The target is UPF0201 protein AC479_01890 from Candidatus Bathyarchaeota.

Target sequence: MDEVTVFIQAEIKSTESEEKVNSAIMNVFGDINTIIDSINESKILKCKLKGRESLFRFKDMLRLDRIRDASRKALLKCIVGNKIVFFLNKQVAFVNHVSFSEEVSESPLGPIRVEIHSDNPKSLINWLAPKKIKSGD

Starting antibody Fv, with heavy (HC) and light (LC) chains each numbered sequentially: VH: QVQLVQSGAEVKKPGASVKVSCKASGYNFTYHNINWMRQAPGQGLEWMGWIDAIIGKATYADKFQGRVTFTLDTSISTAYMELSRLRSDDTAVYYCARPNDFDLSALAYWGQGTLVTVSS VL: DVVMTQSPLSLPVTLGQPASISCRSSQSLQSYHGSNYLHWYLQKPGQSPQLLIYLGSRRASGVPDRFSGSGSGTDFTLKISRVEAEDVGVYYCMQTFQYPHTFGQGTKLEIK

Co-folded model of the target and the binder:
Amino acid sequence: MDEVTVFIQAEIKSTESEEKVNSAIMNVFGDINTIIDSINESKILKCKLKGRESLFRFKDMLRLDRIRDASRKALLKCIVGNKIVFFLNKQVAFVNHVSFSEEVSESPLGPIRVEIHSDNPKSLINWLAPKKIKSGD
Amino acid sequence: QVQLVQSGAEVKKPGASVKVSCKASGYNFTYHNINWMRQAPGQGLEWMGWIDAIIGKATYADKFQGRVTFTLDTSISTAYMELSRLRSDDTAVYYCARPNDFDLSALAYWGQGTLVTVSS
Amino acid sequence: DVVMTQSPLSLPVTLGQPASISCRSSQSLQSYHGSNYLHWYLQKPGQSPQLLIYLGSRRASGVPDRFSGSGSGTDFTLKISRVEAEDVGVYYCMQTFQYPHTFGQGTKLEIK
Repeated sequence: MDEVTVFIQAEIKSTESEEKVNSAIMNVFGDINTIIDSINESKILKCKLKGRESLFRFKDMLRLDRIRDASRKALLKCIVGNKIVFFLNKQVAFVNHVSFSEEVSESPLGPIRVEIHSDNPKSLINWLAPKKIKSGD
Repeated sequence: QVQLVQSGAEVKKPGASVKVSCKASGYNFTYHNINWMRQAPGQGLEWMGWIDAIIGKATYADKFQGRVTFTLDTSISTAYMELSRLRSDDTAVYYCARPNDFDLSALAYWGQGTLVTVSS
Repeated sequence: DVVMTQSPLSLPVTLGQPASISCRSSQSLQSYHGSNYLHWYLQKPGQSPQLLIYLGSRRASGVPDRFSGSGSGTDFTLKISRVEAEDVGVYYCMQTFQYPHTFGQGTKLEIK
């Protein structure tokens, strides 16, 4: 099966707590190691994860929030070659839920940017958000 | 500061192999992929591929598949590009580069280049 | 492969005048979210390339504001509002929408 790499980043606005932004990301992706880079007085929280196992919590949240069908459709649109680029609402993630957002104009605090590299993005998306199974599950 | 330092110029005969090193400093080496490009004398730039610095997986442009190998030594923050079965049209300056922090494909930091000359 | 076509290939410019370089791709470089996977580089004589513009219109760190990028989809433009002597070199566009990543042929900017 293909090996995935997951890149997660979010701007930390001057009005925000680093701890809250980190919590929002950890709520979706679990306990992860993050770094903060300062760029032109802006701060950006970054994380790079290895393997499908780094996505287990995100996958569970799509099931528990009952958004697998909508998420699959959204993620399929977000394929760019051998990567999937999508955005999550930072404030929704802070309260332990998943909401897809746009890169701009969704929230004044900005999104969580997620970029996943995969040799087979469609297969990964089907694994993240499987289609409804008629007699079971 | 981010810096990529490449090995020195090489002169090779057709059929030989060359291995170019790219030593990174000023950042956590595993956070960014290393891209390899080349530029024949008087010509434009050509992307050869990249290697994921955390999983060690390489992606090669089809033109180089089977002749090029990208490797890493993370203990010394160094990437390597090896090109085999060299031909005279492989004479070029070879570059390594790392993306910027905002887009993982926009190459903000470049090595100084390594001239590889292939002549009989 | 995505073919990137630059025009002009040679651009003589008088100091202090504007310059404009066109880059066209054989297919769209725009994602569903509207990001354009097109970047601009300058290679000054005897130097490595340096990033000027990324994602179509964003200036890289340290790049003067006389450089701007515009366009979307298949048609992109790099503009220099007032050319300075240090702007001499070869300009390349590069697409990173799909593998293999490809560059334009280059535009050589010279002071006349």

All structures and outcomes below are computed, so they are plausible predictions that no measurement has confirmed.

The first mutant changes Y to D at LC position 32, where the tyrosine rests against target K77. Predicted binding is much weaker, and no reliable bound arrangement emerges. Aspartate could in principle pair with the lysine, but its charge apparently cannot substitute for a broad ring.

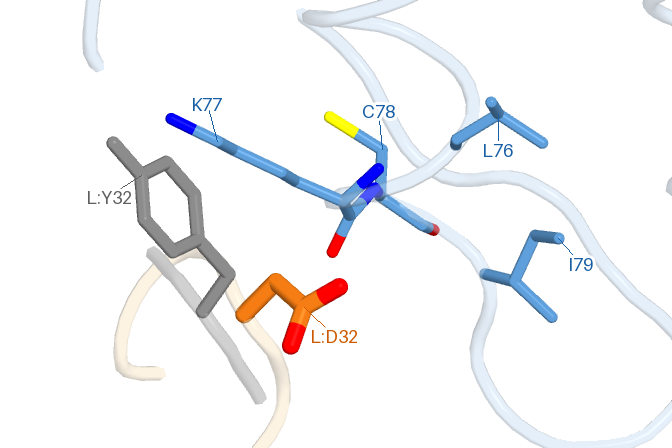
Y to D at LC position 32, overlaid on the earlier pose, with the old side chain gray, the new one orange and target L76 to I79 blue. Here and below, any dashes link polar atoms that lie close in one sampled model; the text counts only contacts that most of the models share.

HC I55 touches target E3 and K50. With I to W at position 55, predicted affinity falls. The mutant's placement is uncertain, so its contacts cannot be read; the indole may be too bulky for this spot.

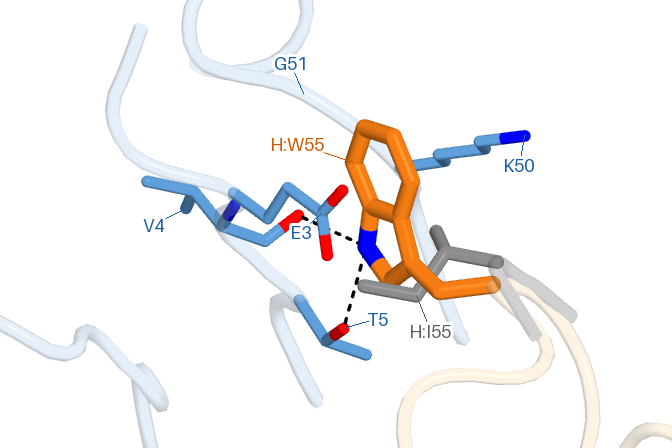
I to W at HC position 55, near target E3, T5 and K50.

The replacement R to Y at LC position 58 alters a residue that forms a salt bridge with target E103. Predicted affinity falls sharply, and the binding geometry is left in doubt. A neutral tyrosine cannot complement the glutamate's charge, which probably accounts for the loss.

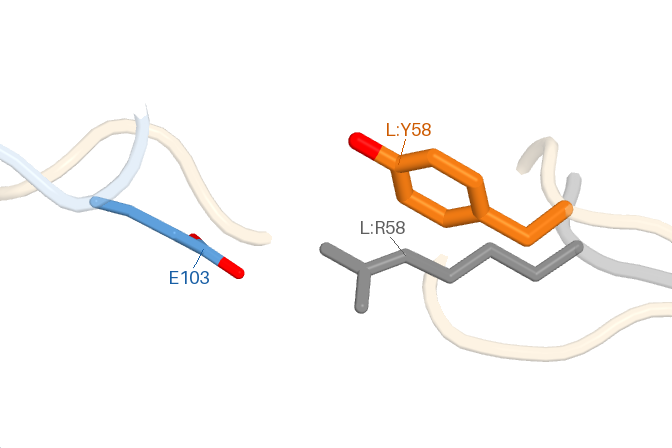
R to Y at LC position 58, with target E103.

In CDR-H3, HC F102 lies against target I39 and I44. Changing F to V at position 102 makes predicted binding far weaker. No trustworthy complex results. Valine is still hydrophobic, but is likely too short to cover these isoleucines.

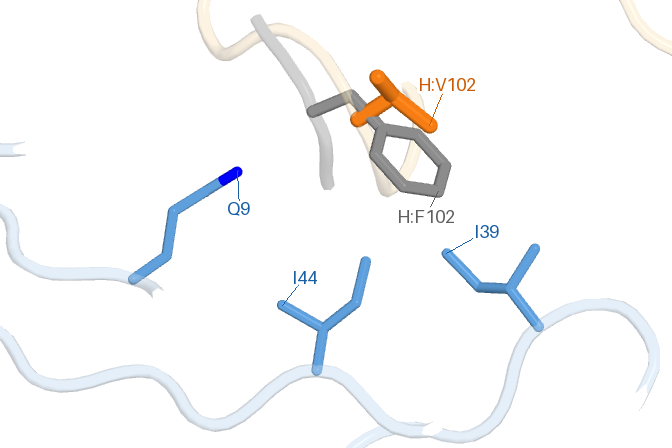
F to V at HC position 102, beside target Q9, I39 and I44.

Next is I to L at HC position 54, a CDR-H2 residue that leans on target K48. Predicted affinity rises substantially, and this mutant becomes the running best. L54 reaches both target K48 and K50, and HC I55 gains contact with target T5, although HC N33 loses its hydrogen bond to target K48. Moving the side-chain branch away from the backbone may let the loop settle against the lysines' hydrocarbon stems.

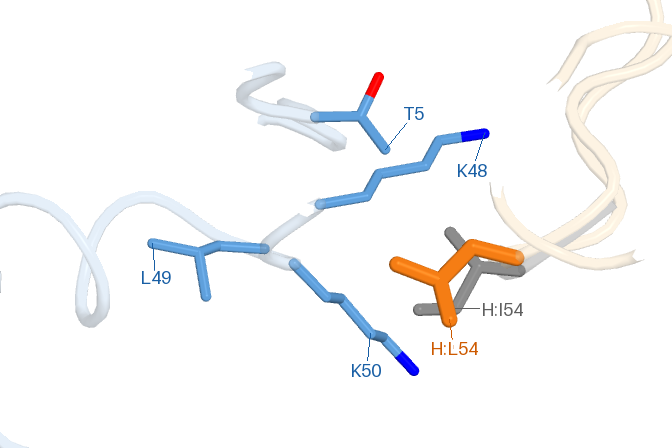
I to L at HC position 54, with target T5, K48 and K50.

On that background, one mutant combines D to W at HC position 52 with I to Y at HC position 55. D52 hydrogen-bonds to target T5 and forms a salt bridge with K48, while I55 touches target E3, T5 and K50. Predicted binding is much weaker, with no dependable placement on the target. Lost charge pairing and crowding are both plausible, but the two replacements cannot be separated here.

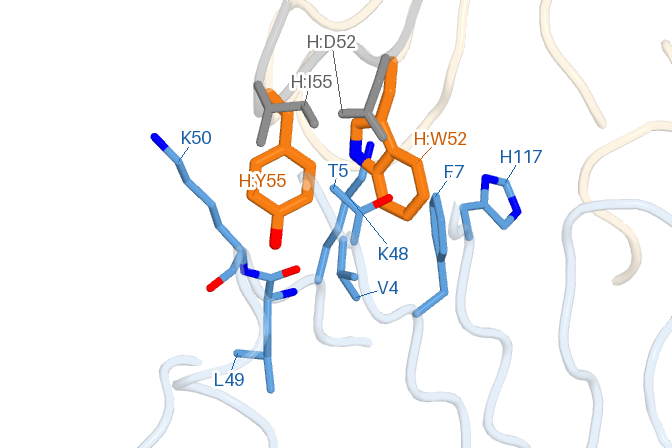
D to W at HC position 52 and I to Y at HC position 55, overlaid on the earlier pose near target T5, K48 and K50.

HC Y31 lies across target F7, K46, C47 and K48, hydrogen-bonding to Q9 and, through its backbone, to K48. After Y to W at position 31, predicted affinity falls. Tryptophan keeps the contacts along target K46 to K48 but loses F7 and Q9, and HC I55 leaves target T5. The phenol seems better suited to bridging the two strands.

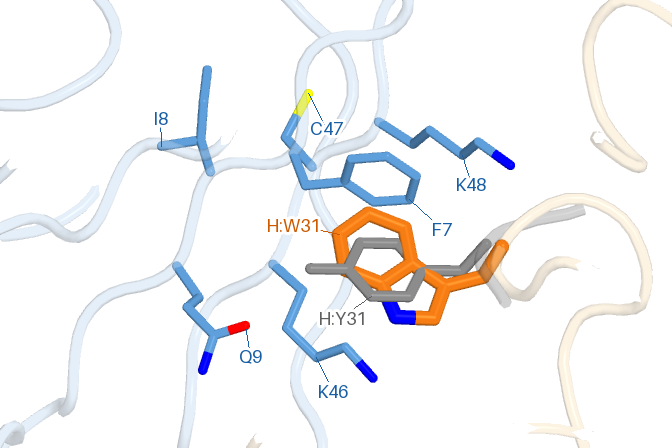
Y to W at HC position 31, among target F7, Q9 and K46 to K48.

Y to W at HC position 31 is now paired with W to R at HC position 50, whose indole sits against target H117. Predicted binding is far weaker than for the running best. R50 hydrogen-bonds to H117, while W31 lacks the target F7 and Q9 contacts and also the backbone bond to K48. HC L54 and I55 lose target K50 and T5, respectively. The drop exceeds that for W31 alone, suggesting that arginine's hydrogen bond is a poor trade for aromatic packing.

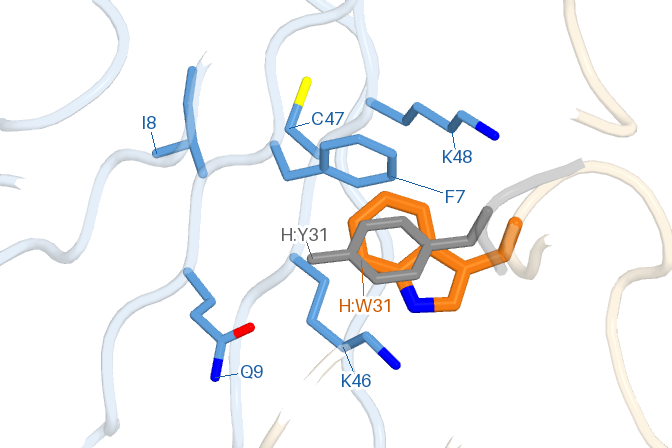
Y to W at HC position 31 in the double mutant, with target F7, Q9 and K46 to K48.

Another mutant changes F to E at HC position 102, the ring that meets target I39 and I44. Predicted affinity falls steeply, and the complex is too uncertain to interpret. Taken with the valine result, this suggests that the patch needs a side chain both large and nonpolar.

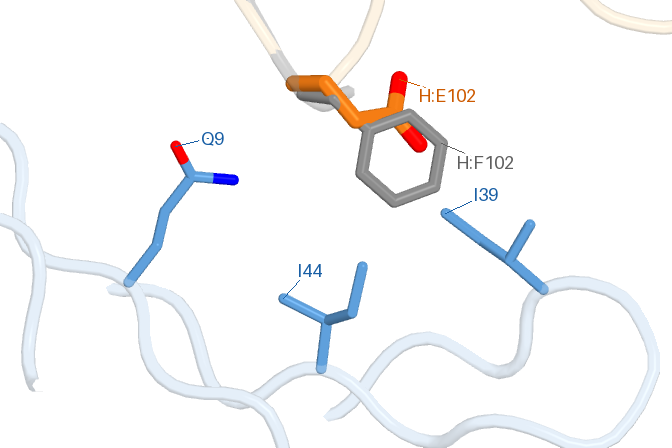
F to E at HC position 102, near target Q9, I39 and I44.

In CDR-L3, LC F97 contacts target V80. With F to Y at position 97, predicted binding is stronger, and the replacement joins HC L54 in the running best. The ring stays on V80, while target Q9 gains a hydrogen bond from the HC F102 backbone and packing from HC L104. The benefit may come from a small shift across the interface, since no direct partner for the added hydroxyl is evident.

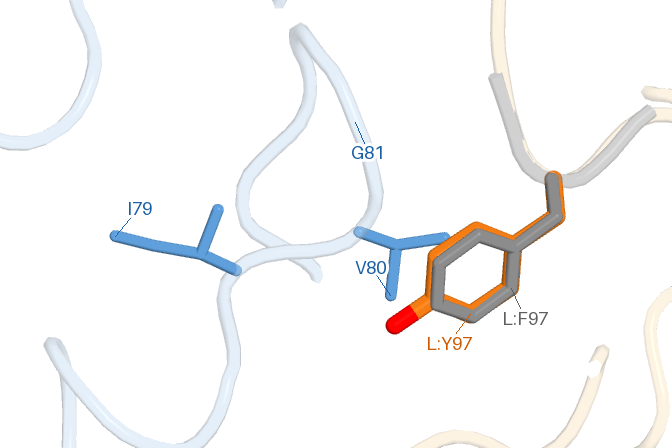
F to Y at LC position 97, beside target I79, V80 and G81.

The replacement D to T at HC position 52 acts on the residue that hydrogen-bonds to target T5 and pairs with K48. A large fall in predicted affinity follows, and the antibody has no well-defined position on the target. Threonine and the earlier tryptophan both lack the carboxylate, pointing to the salt bridge as a likely requirement.

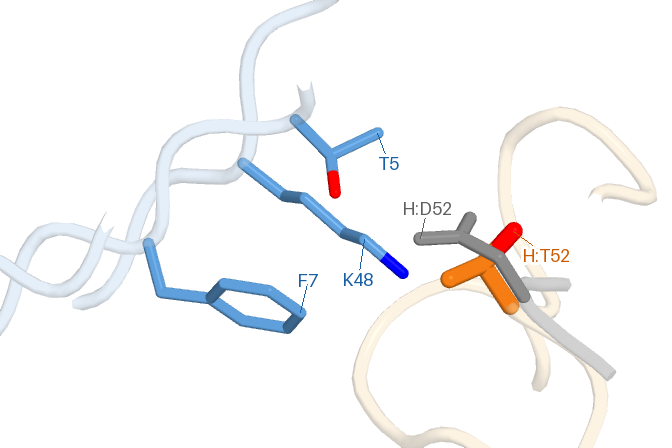
D to T at HC position 52, overlaid on the earlier pose with target T5, F7 and K48.

Two replacements come together: H to Y at HC position 32 and T to D at LC position 96. The histidine hydrogen-bonds to target K46, and the threonine's backbone to target K83. Predicted affinity rises, and both enter the running best. HC Y32 keeps the bond to K46, whereas LC D96 only grazes K83. HC N28 loses target I35 and HC L54 loses target K50, but HC D101 is no longer close to the like-charged target D37. Reduced repulsion may help, though neither replacement can be credited alone.

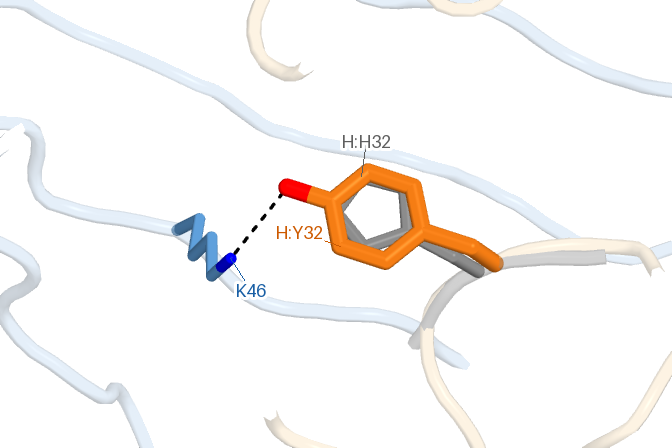
H to Y at HC position 32, with target K46.

LC Y99 rests on target N82. Changing Y to L at position 99 leaves predicted binding about the same, so the running best keeps tyrosine. Leucine still meets N82, HC N28 regains target I35, and LC H33 adds a hydrogen bond to the target V85 backbone. This loop contact apparently does not need an aromatic ring.

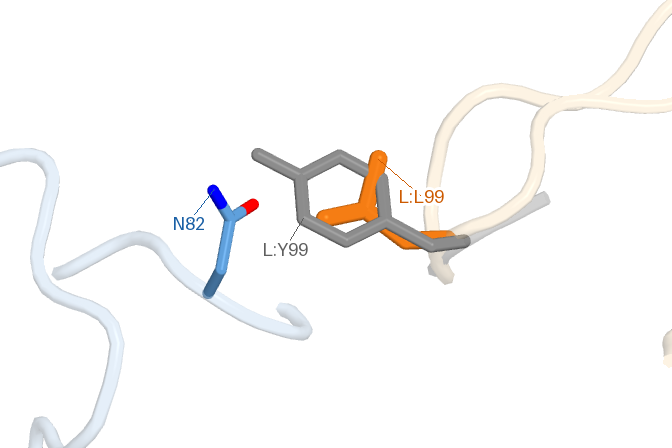
Y to L at LC position 99, next to target N82.

Y to Q at HC position 31 exchanges the ring that spans target F7, Q9 and K46 to K48 for a flexible amide. Predicted binding becomes much weaker. Glutamine touches only target I35, and HC I55 loses target T5. HC D101 gains bonds to target Q9 and K46, and HC L54 regains target K50, without making up the difference. As with tryptophan, losing tyrosine's fit against F7 and Q9 probably matters, here compounded by leaving the neighbouring strand.

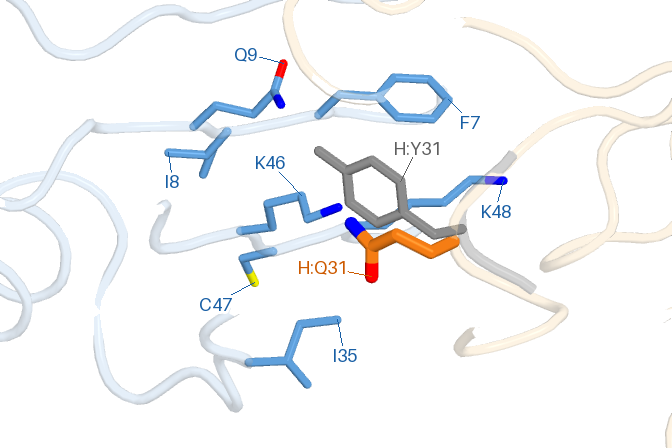
Y to Q at HC position 31, with target F7, Q9, I35 and K46 to K48.

LC H33 nestles against target C78 and F87 and hydrogen-bonds to target E102. On changing H to R at position 33, predicted affinity falls. Arginine retains only C78, HC L104 loses target Q9, and HC D103 comes near the like-charged target E103. A compact polar ring seems to combine packing and hydrogen bonding here in a way the long cation does not.

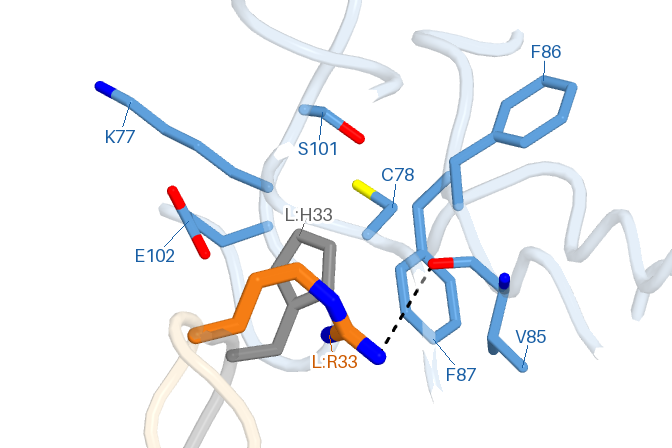
H to R at LC position 33, among target C78, F87 and E102.

A further mutant pairs L to W at HC position 104 with H to I at LC position 33. The leucine touches target F7, Q9 and E115, and the histidine engages target C78, F87 and E102. Predicted binding is far weaker. W104 keeps leucine's partners, adds target K46 and hydrogen-bonds to Q9, but HC Y31 loses target F7 and Q9, and HC D101 again approaches target D37. LC I33 holds only target F87. The indole may displace Y31 while isoleucine forfeits the bond to E102, and the share of each is unresolved.

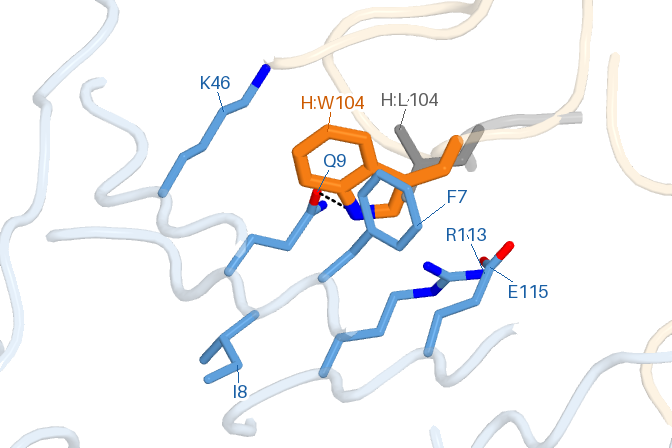
L to W at HC position 104, with target F7, Q9, K46 and E115.

The best design overall carries I to L at HC position 54, H to Y at HC position 32, T to D at LC position 96 and F to Y at LC position 97. Its predicted binding is much stronger than that of the start, and its interface is modelled with confidence.

Final sequence: VH: QVQLVQSGAEVKKPGASVKVSCKASGYNFTYYNINWMRQAPGQGLEWMGWIDALIGKATYADKFQGRVTFTLDTSISTAYMELSRLRSDDTAVYYCARPNDFDLSALAYWGQGTLVTVSS VL: DVVMTQSPLSLPVTLGQPASISCRSSQSLQSYHGSNYLHWYLQKPGQSPQLLIYLGSRRASGVPDRFSGSGSGTDFTLKISRVEAEDVGVYYCMQDYQYPHTFGQGTKLEIK

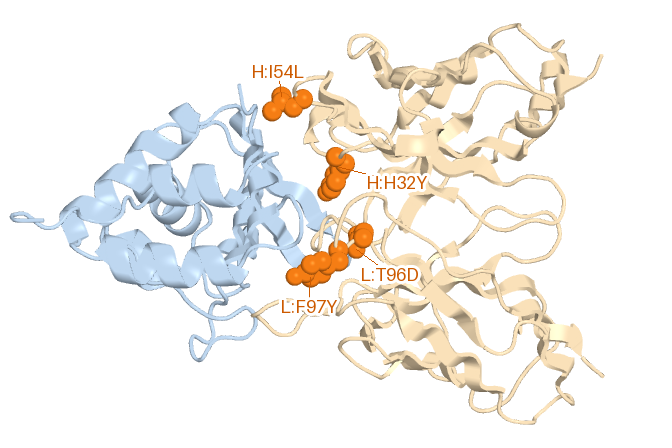
The whole final complex, with the target pale blue, the binder pale orange and the side chains that differ from the start as orange spheres.

Against this target, the predictions favor closely fitted side chains along the exposed strands. Tyrosine at HC 31 spans target F7, Q9 and K46 to K48, and a large nonpolar ring at HC 102 covers target I44. Leucine is preferred to isoleucine at HC 54, beside target K48, and isoleucine to tryptophan at HC 55. HC W50 on target H117 and HC L104 on target F7, Q9 and E115 also appear worth keeping, though that evidence comes from double mutants.

The predictions also favor two charge pairs: HC D52 with target K48, and LC R58 with target E103. Elsewhere the LC does best with polar rings, namely Y32 on target K77, H33 among target C78, F87 and E102, and Y97 on target V80. HC Y32 and LC D96 are supported only as a pair, and LC 99 accepts either tyrosine or leucine.

Predicted affinity suffers when the salt bridges are removed, when the rings at HC 31, HC 102 or LC 32 give way to smaller or acidic side chains, and when tryptophan is introduced where a smaller residue already fits.